# Reading a Nanobody Interface on a Putative rRNA Nuclease

The target is a putative pre-16S rRNA nuclease from Candidatus Firestonebacteria, an enzyme of the kind expected to trim a ribosomal RNA precursor; the sequence shown may be one domain of it.

Target sequence: MSLMGIDYGDKRIGVAITDELTGSAHPLKVIQNAVGIREIKKLAEEYGNVEKFVVGMPYNLKSEVAFKAKQVLLWIDKLKKEVNIPVETWDERFSTSEAKDILINADVSRKKRKEVIDKMAACIILQSYVDAQKSGKKGF

The site combines several surfaces. A strand carries S24, H26, P27 and L28, and a neighboring stretch, D19 to T22, adds an acidic edge. One helix offers E45, E46 and Y47, and another offers V116, K119 and M120. The site therefore has greasy patches, a negative side and a positive lysine.

The binder is a nanobody of 116 residues, numbered here sequentially along the chain rather than by an antibody scheme.

Starting binder sequence: EVQLVESGGGQVETGGSLRLSCQASGSTSSIVYMAWFRQRPGKEREFVATILIDDGVTTYGSSVKGRFTISRDNAKSTVYLQMNSLKPEDTAVYYCYARQKRRQSWGQGTQVTVSS

The predicted pose of the binder on its target:
């Protein structure tokens, strides 16, 4: 079974998926927000083995970030109505900045660069979640 | 439906370099991403690097980031792993991997041995 990571944005949504063997996150696709829920449902059906969505949440509670967090929660509510797959939120504080740093040396167009950044942000969110499950949630 | 053949493994001294190759054949047009995994002695198979086929986006495991580079040759359906600054702990069987939407394919593996 796989996890699907989601980096929600006003215009674009980044998507990542875990492999079934090691649980490592891999970047997958960018979707336009306008059709995002439909396309995510389609992706989950096409891949067949998605057991949970992990959606990044803004950490900072300053007024701009609080508005974004509300948008994400409203979007998650809509997603839950369309899929029978659990949805969990995860702290995204470093996902977009880290993805931008990784891609500074990439030789791609400005538009393609934004899509690559969104995919990488989703991947970082998902990998961070997976790492926390292995070390923090297992207990000893 | 997809067959993967690794090559380029071998023996090298600490600090040395090797370049692995993985050639895909069969239904290669449906591959979404390719990756390298490795299995160190007595350990489980672990992730090394990924490359998306459509746009070349890459990711790396933390133990190899900055030392290994995954790349591809679009014309030949071939993916490479350039391994630099090799350490004894990089000794492993390296496996090529290809993801289609519902299918996953593995190569037979190629041995890399890094001597002190």
């Amino acid at each position: 079974m796989s996890l699907m990571g989601i980096d929600y944005g006003d215009k674009r949504i980044g998507v990542a998926i875990t492999d079934e063997l090691t649980g490592s996150a891999h970047p997958l696709k960018v979707i336009q927000n306008a059709v995002g829920i439909r396309e995510i449902k389609k992706l989950a059906e096409e891949y067949g083995n998605v057991e949970k969505f992990v959606v990044g949440m803004p950490y900072n509670l300053k007024s701009e970030v609080a508005f974004k967090a509300k948008q994400v929660l409203l979007w998650i509510d809509k997603l839950k109505k369309e899929v029978n797959i659990p949805v969990e939120t995860w702290d995204e504080r470093f996902s977009t900045s880290e993805a931008k740093d990784i891609l500074i040396n990439a030789d791609v167009s400005r538009k393609k660069r934004k899509e690559v950044i969104d995919k990488m942000a989703a991947c970082i969110i998902l990998q961070s979640y997976v790492d926390a499950q292995k070390s923090g949630k297992k207990g000893f | 439906e997809v067959q993967l053949v690794e090559s380029g493994g071998g023996q090298v001294e600490t600090g040395g370099s090797l370049r692995l190759s993985c050639q895909a054949s069969g239904s290669t047009s449906s591959i979404v991403y390719m990756a390298w995994f490795r299995q160190r002695p007595g350990k489980e198979r672990e992730f090394v690097a990924t490359i998306l086929i459509d746009d070349g986006v890459t990711t790396y495991g933390s133990s190899v980031k900055g030392r290994f580079t995954i790349s591809r040759d679009n014309a030949k359906s071939t993916v490479y792993l350039q391994m630099n600054s090799l350490k004894p702990e990089d000794t492993a069987v390296y496996y090529c991997y290809a993801r289609q939407k519902r299918r996953q394919s593995w190569g037979q593996g190629t041995q890399v041995t890094v001597s002190s």

In its modelled pose, Y33 in CDR1 rests on H26. In CDR2, T50 hydrogen-bonds to H26, while D54 and D55 both form salt bridges with K119. In CDR3, K101 pairs with E46 and R102 reaches the backbone of E45 and E46.

Everything below, structures and binding outcomes alike, is computed; nothing has been measured. Each design is compared with the parent sequence, meaning the best one so far, and a mutation is kept only if its design is predicted to do better.

## L52->N with Q104->E

I'd be very thankful if you could tell me whether the design with L52->N in CDR2 and Q104->E in CDR3 loses or gains affinity relative to the parent sequence.

It gains affinity, by a large predicted margin, and becomes the new parent sequence. L52 lies against the target's P27 and K119; N52 instead hydrogen-bonds to K119 and to the backbone of P27. Q104 hydrogen-bonds to E20, whereas E104 bonds to E20's backbone and packs against it, despite sitting near two acids, D19 and E20. A plausible reason is that N52 suits the polar groups around it better than leucine does, but the two mutations arrive together, so neither can claim the gain.

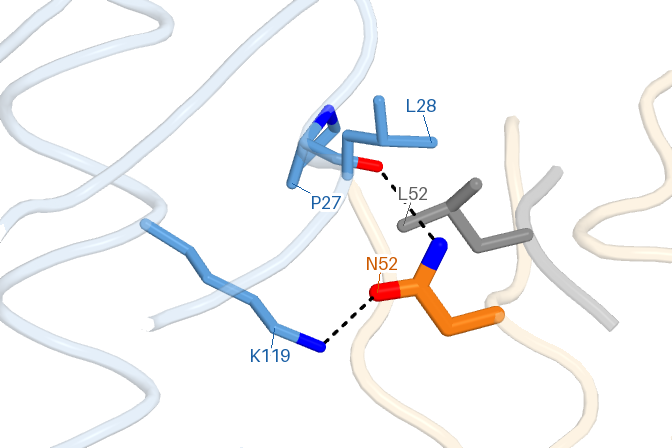
Close-up of L52->N near the target's P27, L28 and K119, with the old side chain in gray, the new one in orange and target residues in blue. These views use one predicted model apiece and draw its polar contacts as dashes; a bond that most other predictions lack is treated as absent in the text.

## T50->R

Does the design with T50->R, in CDR2, bind the target less well than the parent sequence?

Yes, it is predicted to bind less well, so T50 stays. T50 is a small residue that hydrogen-bonds to H26 and rests against it. R50 keeps both contacts, and adds a hydrogen bond to the backbone of A25 and packing on P27. Yet nearby T59 loses its contacts with P27 and M120. Arginine's bulk may disturb this corner, which would explain why extra contacts at one residue don't help overall.

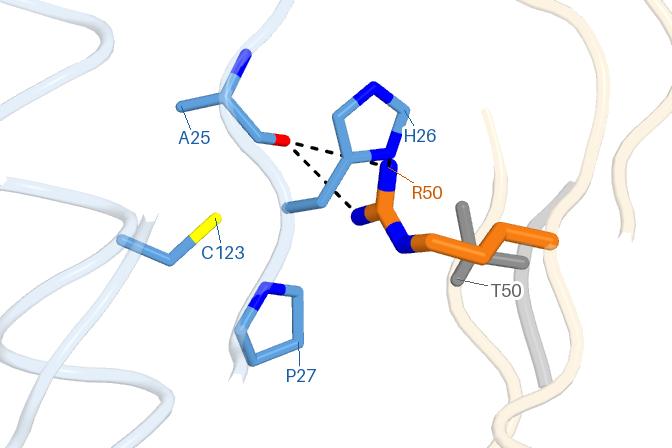
Close-up of T50->R with the target's A25, H26, P27 and C123.

## T58->V with Q100->F

Does pairing T58->V in CDR2 with Q100->F in CDR3 sacrifice binding strength?

Yes, some strength is sacrificed in the prediction, and the parent sequence is unchanged. Both positions are at the margin of the interface. T58 only grazes M120, and V58 grazes L103 instead; residue 100 brushes Y47 whether it is glutamine or phenylalanine. Contacts this slight don't explain the loss, and the design can't show which mutation is responsible.

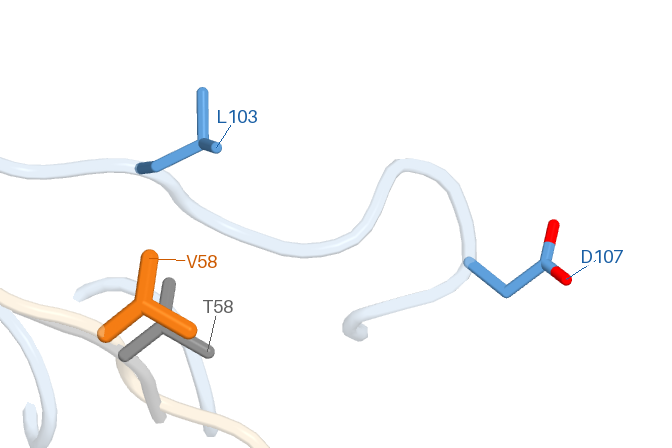
Close-up of T58->V with the target's L103 and D107.

## D54->Y

I would like to ask, if you don't mind, whether D54->Y, in CDR2, is bad news for the binding of the binder.

Yes, it's bad news: the predicted loss is large, and D54 is retained. In the parent sequence D54 no longer holds a lasting contact with the target, although it paired with K119 in the starting binder. The model doesn't settle on a placement for Y54, so there are no new contacts to read. One cautious inference is that a negative charge near K119 helps even without a fixed partner.

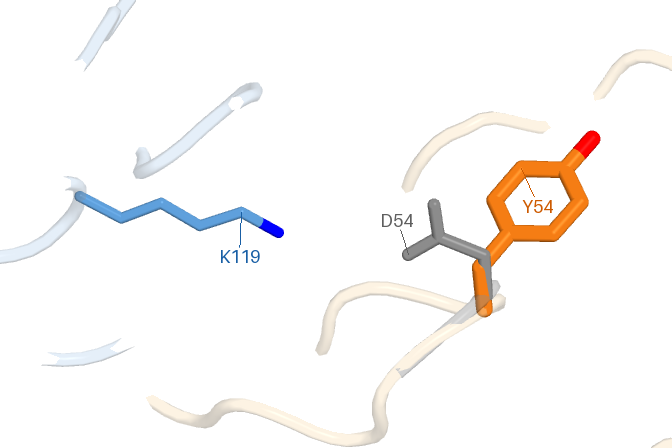
Close-up of D54->Y, laid onto the parent's pose, with the target's K119.

## K101->M with E104->H

I'd be grateful to know whether the design with K101->M and E104->H, both in CDR3, loses or gains affinity relative to the parent sequence.

It loses affinity, and the predicted drop is large; neither mutation is carried forward. K101 packs on E46 and Y47 and forms a salt bridge with E46. M101 keeps the packing but, having no charge, gives up the salt bridge, a likely part of the cost. E104 trades its contacts with E20 for packing on L21. The whole pose also shifts, with Y33 and Y97 now hydrogen-bonding to D19 while framework contacts at F37, R45 and F47 are lost. The two mutations can't be judged separately.

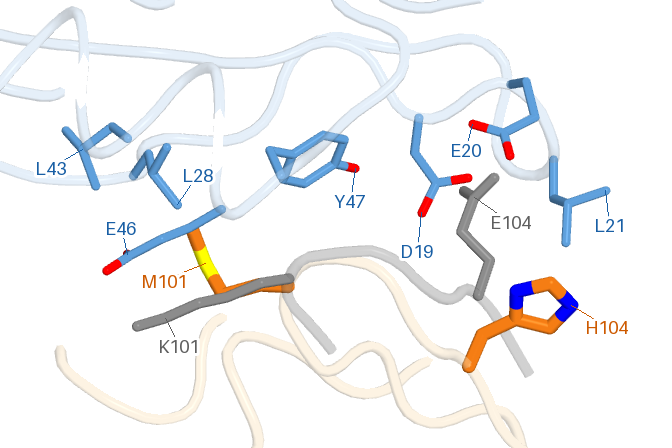
Close-up of K101->M and E104->H with the target's D19, E20, L21, L28, L43, E46 and Y47.

## D55->K

Does the design with D55->K, in CDR2, bind the target less well than the parent sequence?

Yes, much less well, according to the prediction, and D55 stays. D55 forms a salt bridge with K119. K55 replaces that attraction with a second positive charge, and the model finds no dependable position for it. Repulsion between the two lysines is the likely reason.

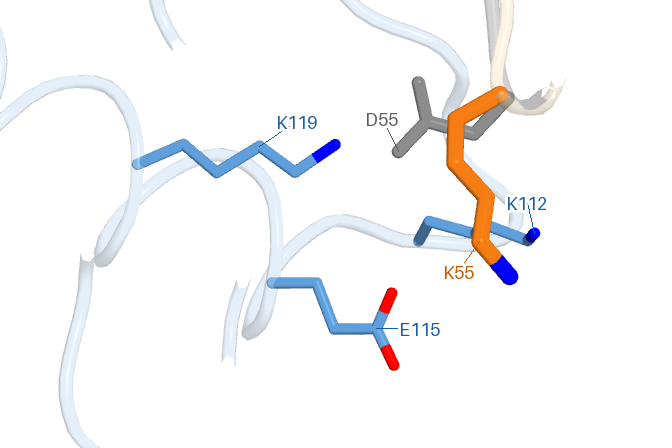
Close-up of D55->K, laid onto the parent's pose, with the target's K112, E115 and K119.

## Y33->L with D55->W

Is binding strength sacrificed when Y33->L in CDR1 is combined with D55->W in CDR2?

Yes, the design is predicted to be weaker, and the parent sequence stands. L33 still packs on H26 and adds D19. W55 gives up the salt bridge with K119 and lies against P27 instead. The pose moves, and several framework residues exchange one contact for another. Losing the charge pair at K119 probably contributes, though the change at position 33 clouds the picture.

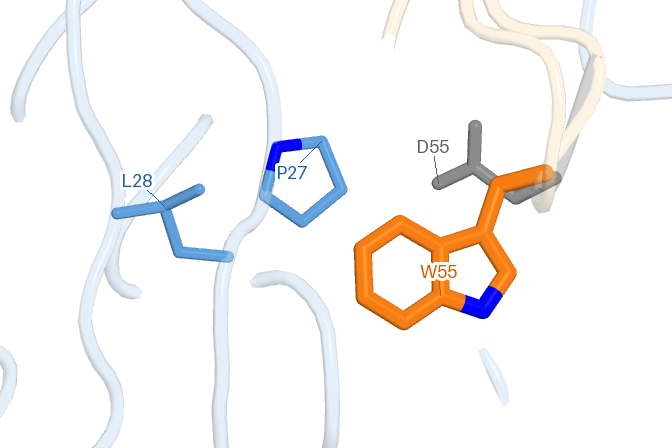
Close-up of D55->W, with the parent binder laid onto the new pose, and the target's P27 and L28.

## D54->P with Y97->R

Might I ask whether D54->P in CDR2, together with Y97->R in CDR3, is bad news for the binding of the binder?

Yes, it's bad news, with a large predicted loss, and both mutations are dropped. Y97 packs on D19. R97 does too, and adds a salt bridge with that same residue, which looks attractive on paper. Meanwhile F37 lets go of D19 and R45 of L21. P54, like D54 before it, has no lasting partner on the target. The contacts leave the size of the loss largely unexplained, and the blame can't be divided.

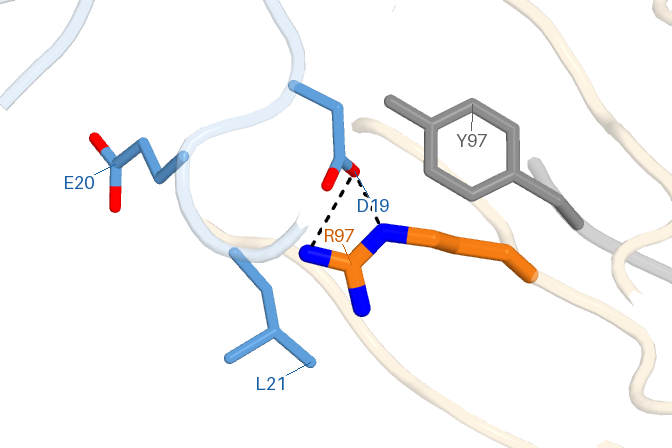
Close-up of Y97->R with the target's D19, E20 and L21.

## Y97->D

Could you kindly tell me whether the design with Y97->D, in CDR3, loses or gains affinity relative to the parent sequence?

It loses affinity in the prediction, so Y97 remains. Here the mutation stands alone, so the loss belongs to it. Y97 packs on the target's D19; D97 has no steady contact, and E104 no longer packs on E20. Placing an acid beside an already acidic edge is probably unfavorable.

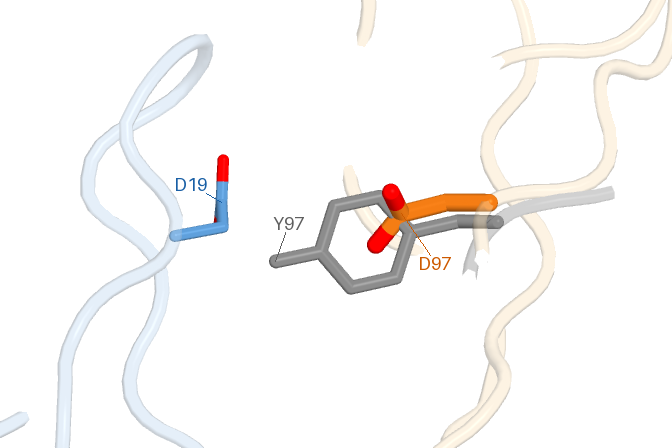
Close-up of Y97->D with the target's D19.

## D55->T with R102->H

Does the design with D55->T in CDR2 and R102->H in CDR3 bind less well than the parent sequence?

Yes, far less well by the model's estimate, and neither mutation is kept. D55 forms the salt bridge with K119, while R102 hydrogen-bonds to the backbone of E45 and packs on E46 and Y47. Neither T55 nor H102 gets a reliable placement. Threonine can't supply the charge that K119 pairs with, which may account for some of the loss, but the share due to R102->H remains unknown.

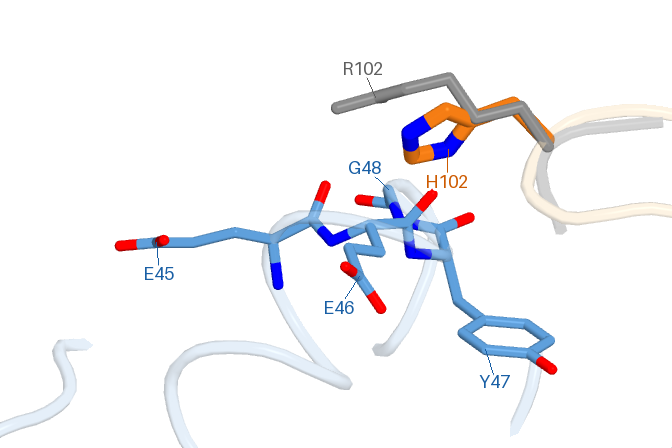
Close-up of R102->H, laid onto the parent's pose, with the target's E45, E46, Y47 and G48.

## Y33->H with T50->V

Do Y33->H in CDR1 and T50->V in CDR2 together sacrifice binding strength?

Yes, a great deal of it is predicted to go, and the parent sequence holds. H33 still packs on H26, as Y33 does. V50 also keeps its packing on H26 but loses the hydrogen bond that T50 makes there, because valine's side chain has no polar group. That missing bond is a reasonable suspect, though Y33->H may matter as well.

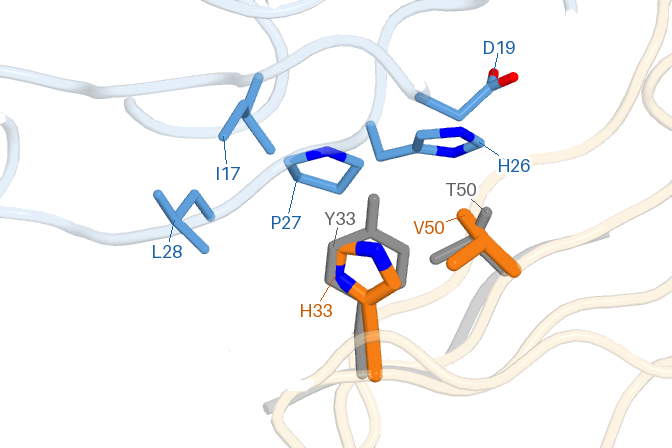
Close-up of Y33->H and T50->V with the target's I17, D19, H26, P27 and L28.

## T58->V with Y97->W

Would T58->V in CDR2 plus Y97->W in CDR3 be bad news for the binding of the binder?

Yes, bad news again, with a large predicted loss, so neither is adopted. T58 touches M120 only lightly, and Y97 packs on D19. Neither replacement is placed with confidence, so the contacts can't say why the design fails to keep up. Tryptophan is aromatic like tyrosine but bulkier; whether that size is the problem can't be separated from the effect of V58.

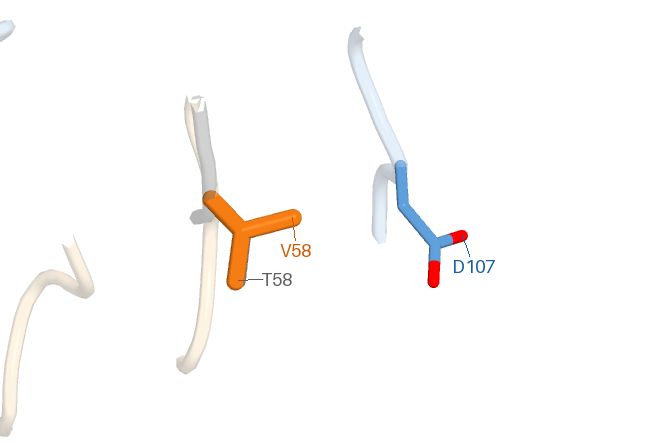
Close-up of T58->V, laid onto the parent's pose, with the target's D107.

## T59->I

Please tell me, if you would, whether the design with T59->I, in CDR2, loses or gains affinity relative to the parent sequence.

It gains affinity in the prediction, and I59 joins the parent sequence. The partners don't change: both T59 and I59 pack on P27, I102 and M120. What changes is the side chain, as isoleucine is larger and greasier than threonine. It probably buries more nonpolar surface against these mostly greasy neighbors.

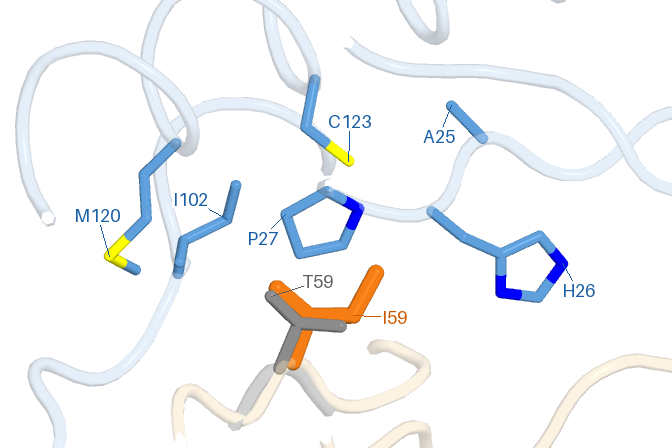
Close-up of T59->I with the target's A25, H26, P27, I102, M120 and C123.

## Y33->F with T58->I

Does the design with Y33->F in CDR1 and T58->I in CDR2 bind the target less well than the parent sequence?

No, it is predicted to bind better, and both mutations are carried forward. Y33 packs on H26 and L28; F33 keeps both and adds I17. T58 makes only light contact with L103, N105 and M120, whereas I58 packs on N105. Less polar side chains seem to suit these spots, but the design doesn't reveal how much each mutation contributes.

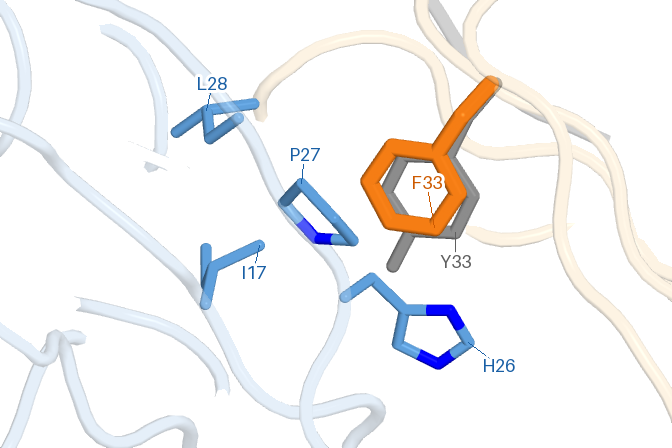
Close-up of Y33->F with the target's I17, H26, P27 and L28.

## D55->Q

Is binding strength sacrificed by D55->Q, in CDR2?

Yes, the model predicts weaker binding, and D55 is kept. Q55 loses the salt bridge with K119 and hydrogen-bonds to E115 instead. D54 takes over the pairing with K119, yet V57 loses its packing on K119 and M120. Glutamine is polar but uncharged, so it probably can't make up for the lost aspartate.

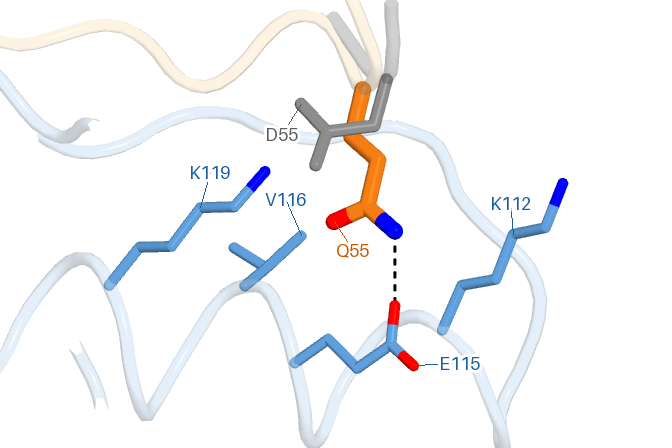
Close-up of D55->Q with the target's K112, E115, V116 and K119.

## The best design

The best design overall is the parent sequence that D55->Q fails to improve on. It differs from the starting binder by Y33->F, L52->N, T58->I, T59->I and Q104->E, and is predicted to bind far better.

Final binder sequence: EVQLVESGGGQVETGGSLRLSCQASGSTSSIVFMAWFRQRPGKEREFVATINIDDGVIIYGSSVKGRFTISRDNAKSTVYLQMNSLKPEDTAVYYCYARQKRRESWGQGTQVTVSS

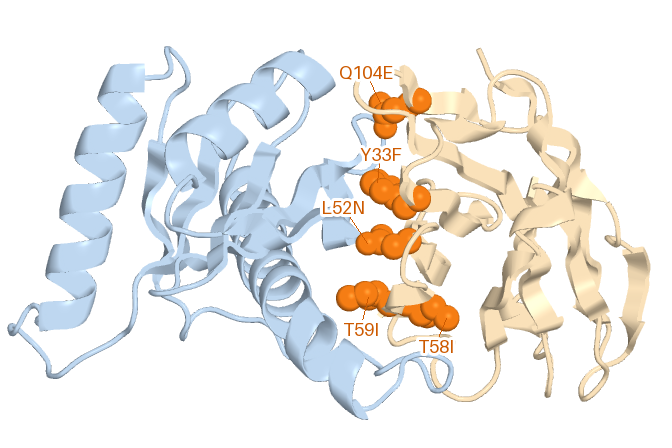
The whole final complex, with the target in pale blue, the binder in pale orange and the side chains that differ from the start as orange spheres.

## What this target wants from a binder

The predictions favor an acid facing K119. At position 55, lysine and glutamine each do worse than aspartate on their own, and threonine and tryptophan do worse in combined designs. D54 also appears worth keeping, even though its contact comes and goes.

Around H26 and P27, the predictions favor a small polar threonine at position 50 and a greasy isoleucine at 59. Phenylalanine at 33 and isoleucine at 58 come as a successful pair, so their separate merits are open, as are those of N52 and E104.

On the acidic side, Y97 is better than aspartate; arginine and tryptophan there appear only in losing pairs. K101 and R102 face E45, E46 and Y47, and keeping their positive charge looks sensible, though neither is tested alone.

What to avoid, then, is a positive or neutral side chain in place of D55, an acid at 97, and bulk at 50. It also pays to look beyond a new contact: R50 and R97 both gain one, and both designs are still predicted to lose.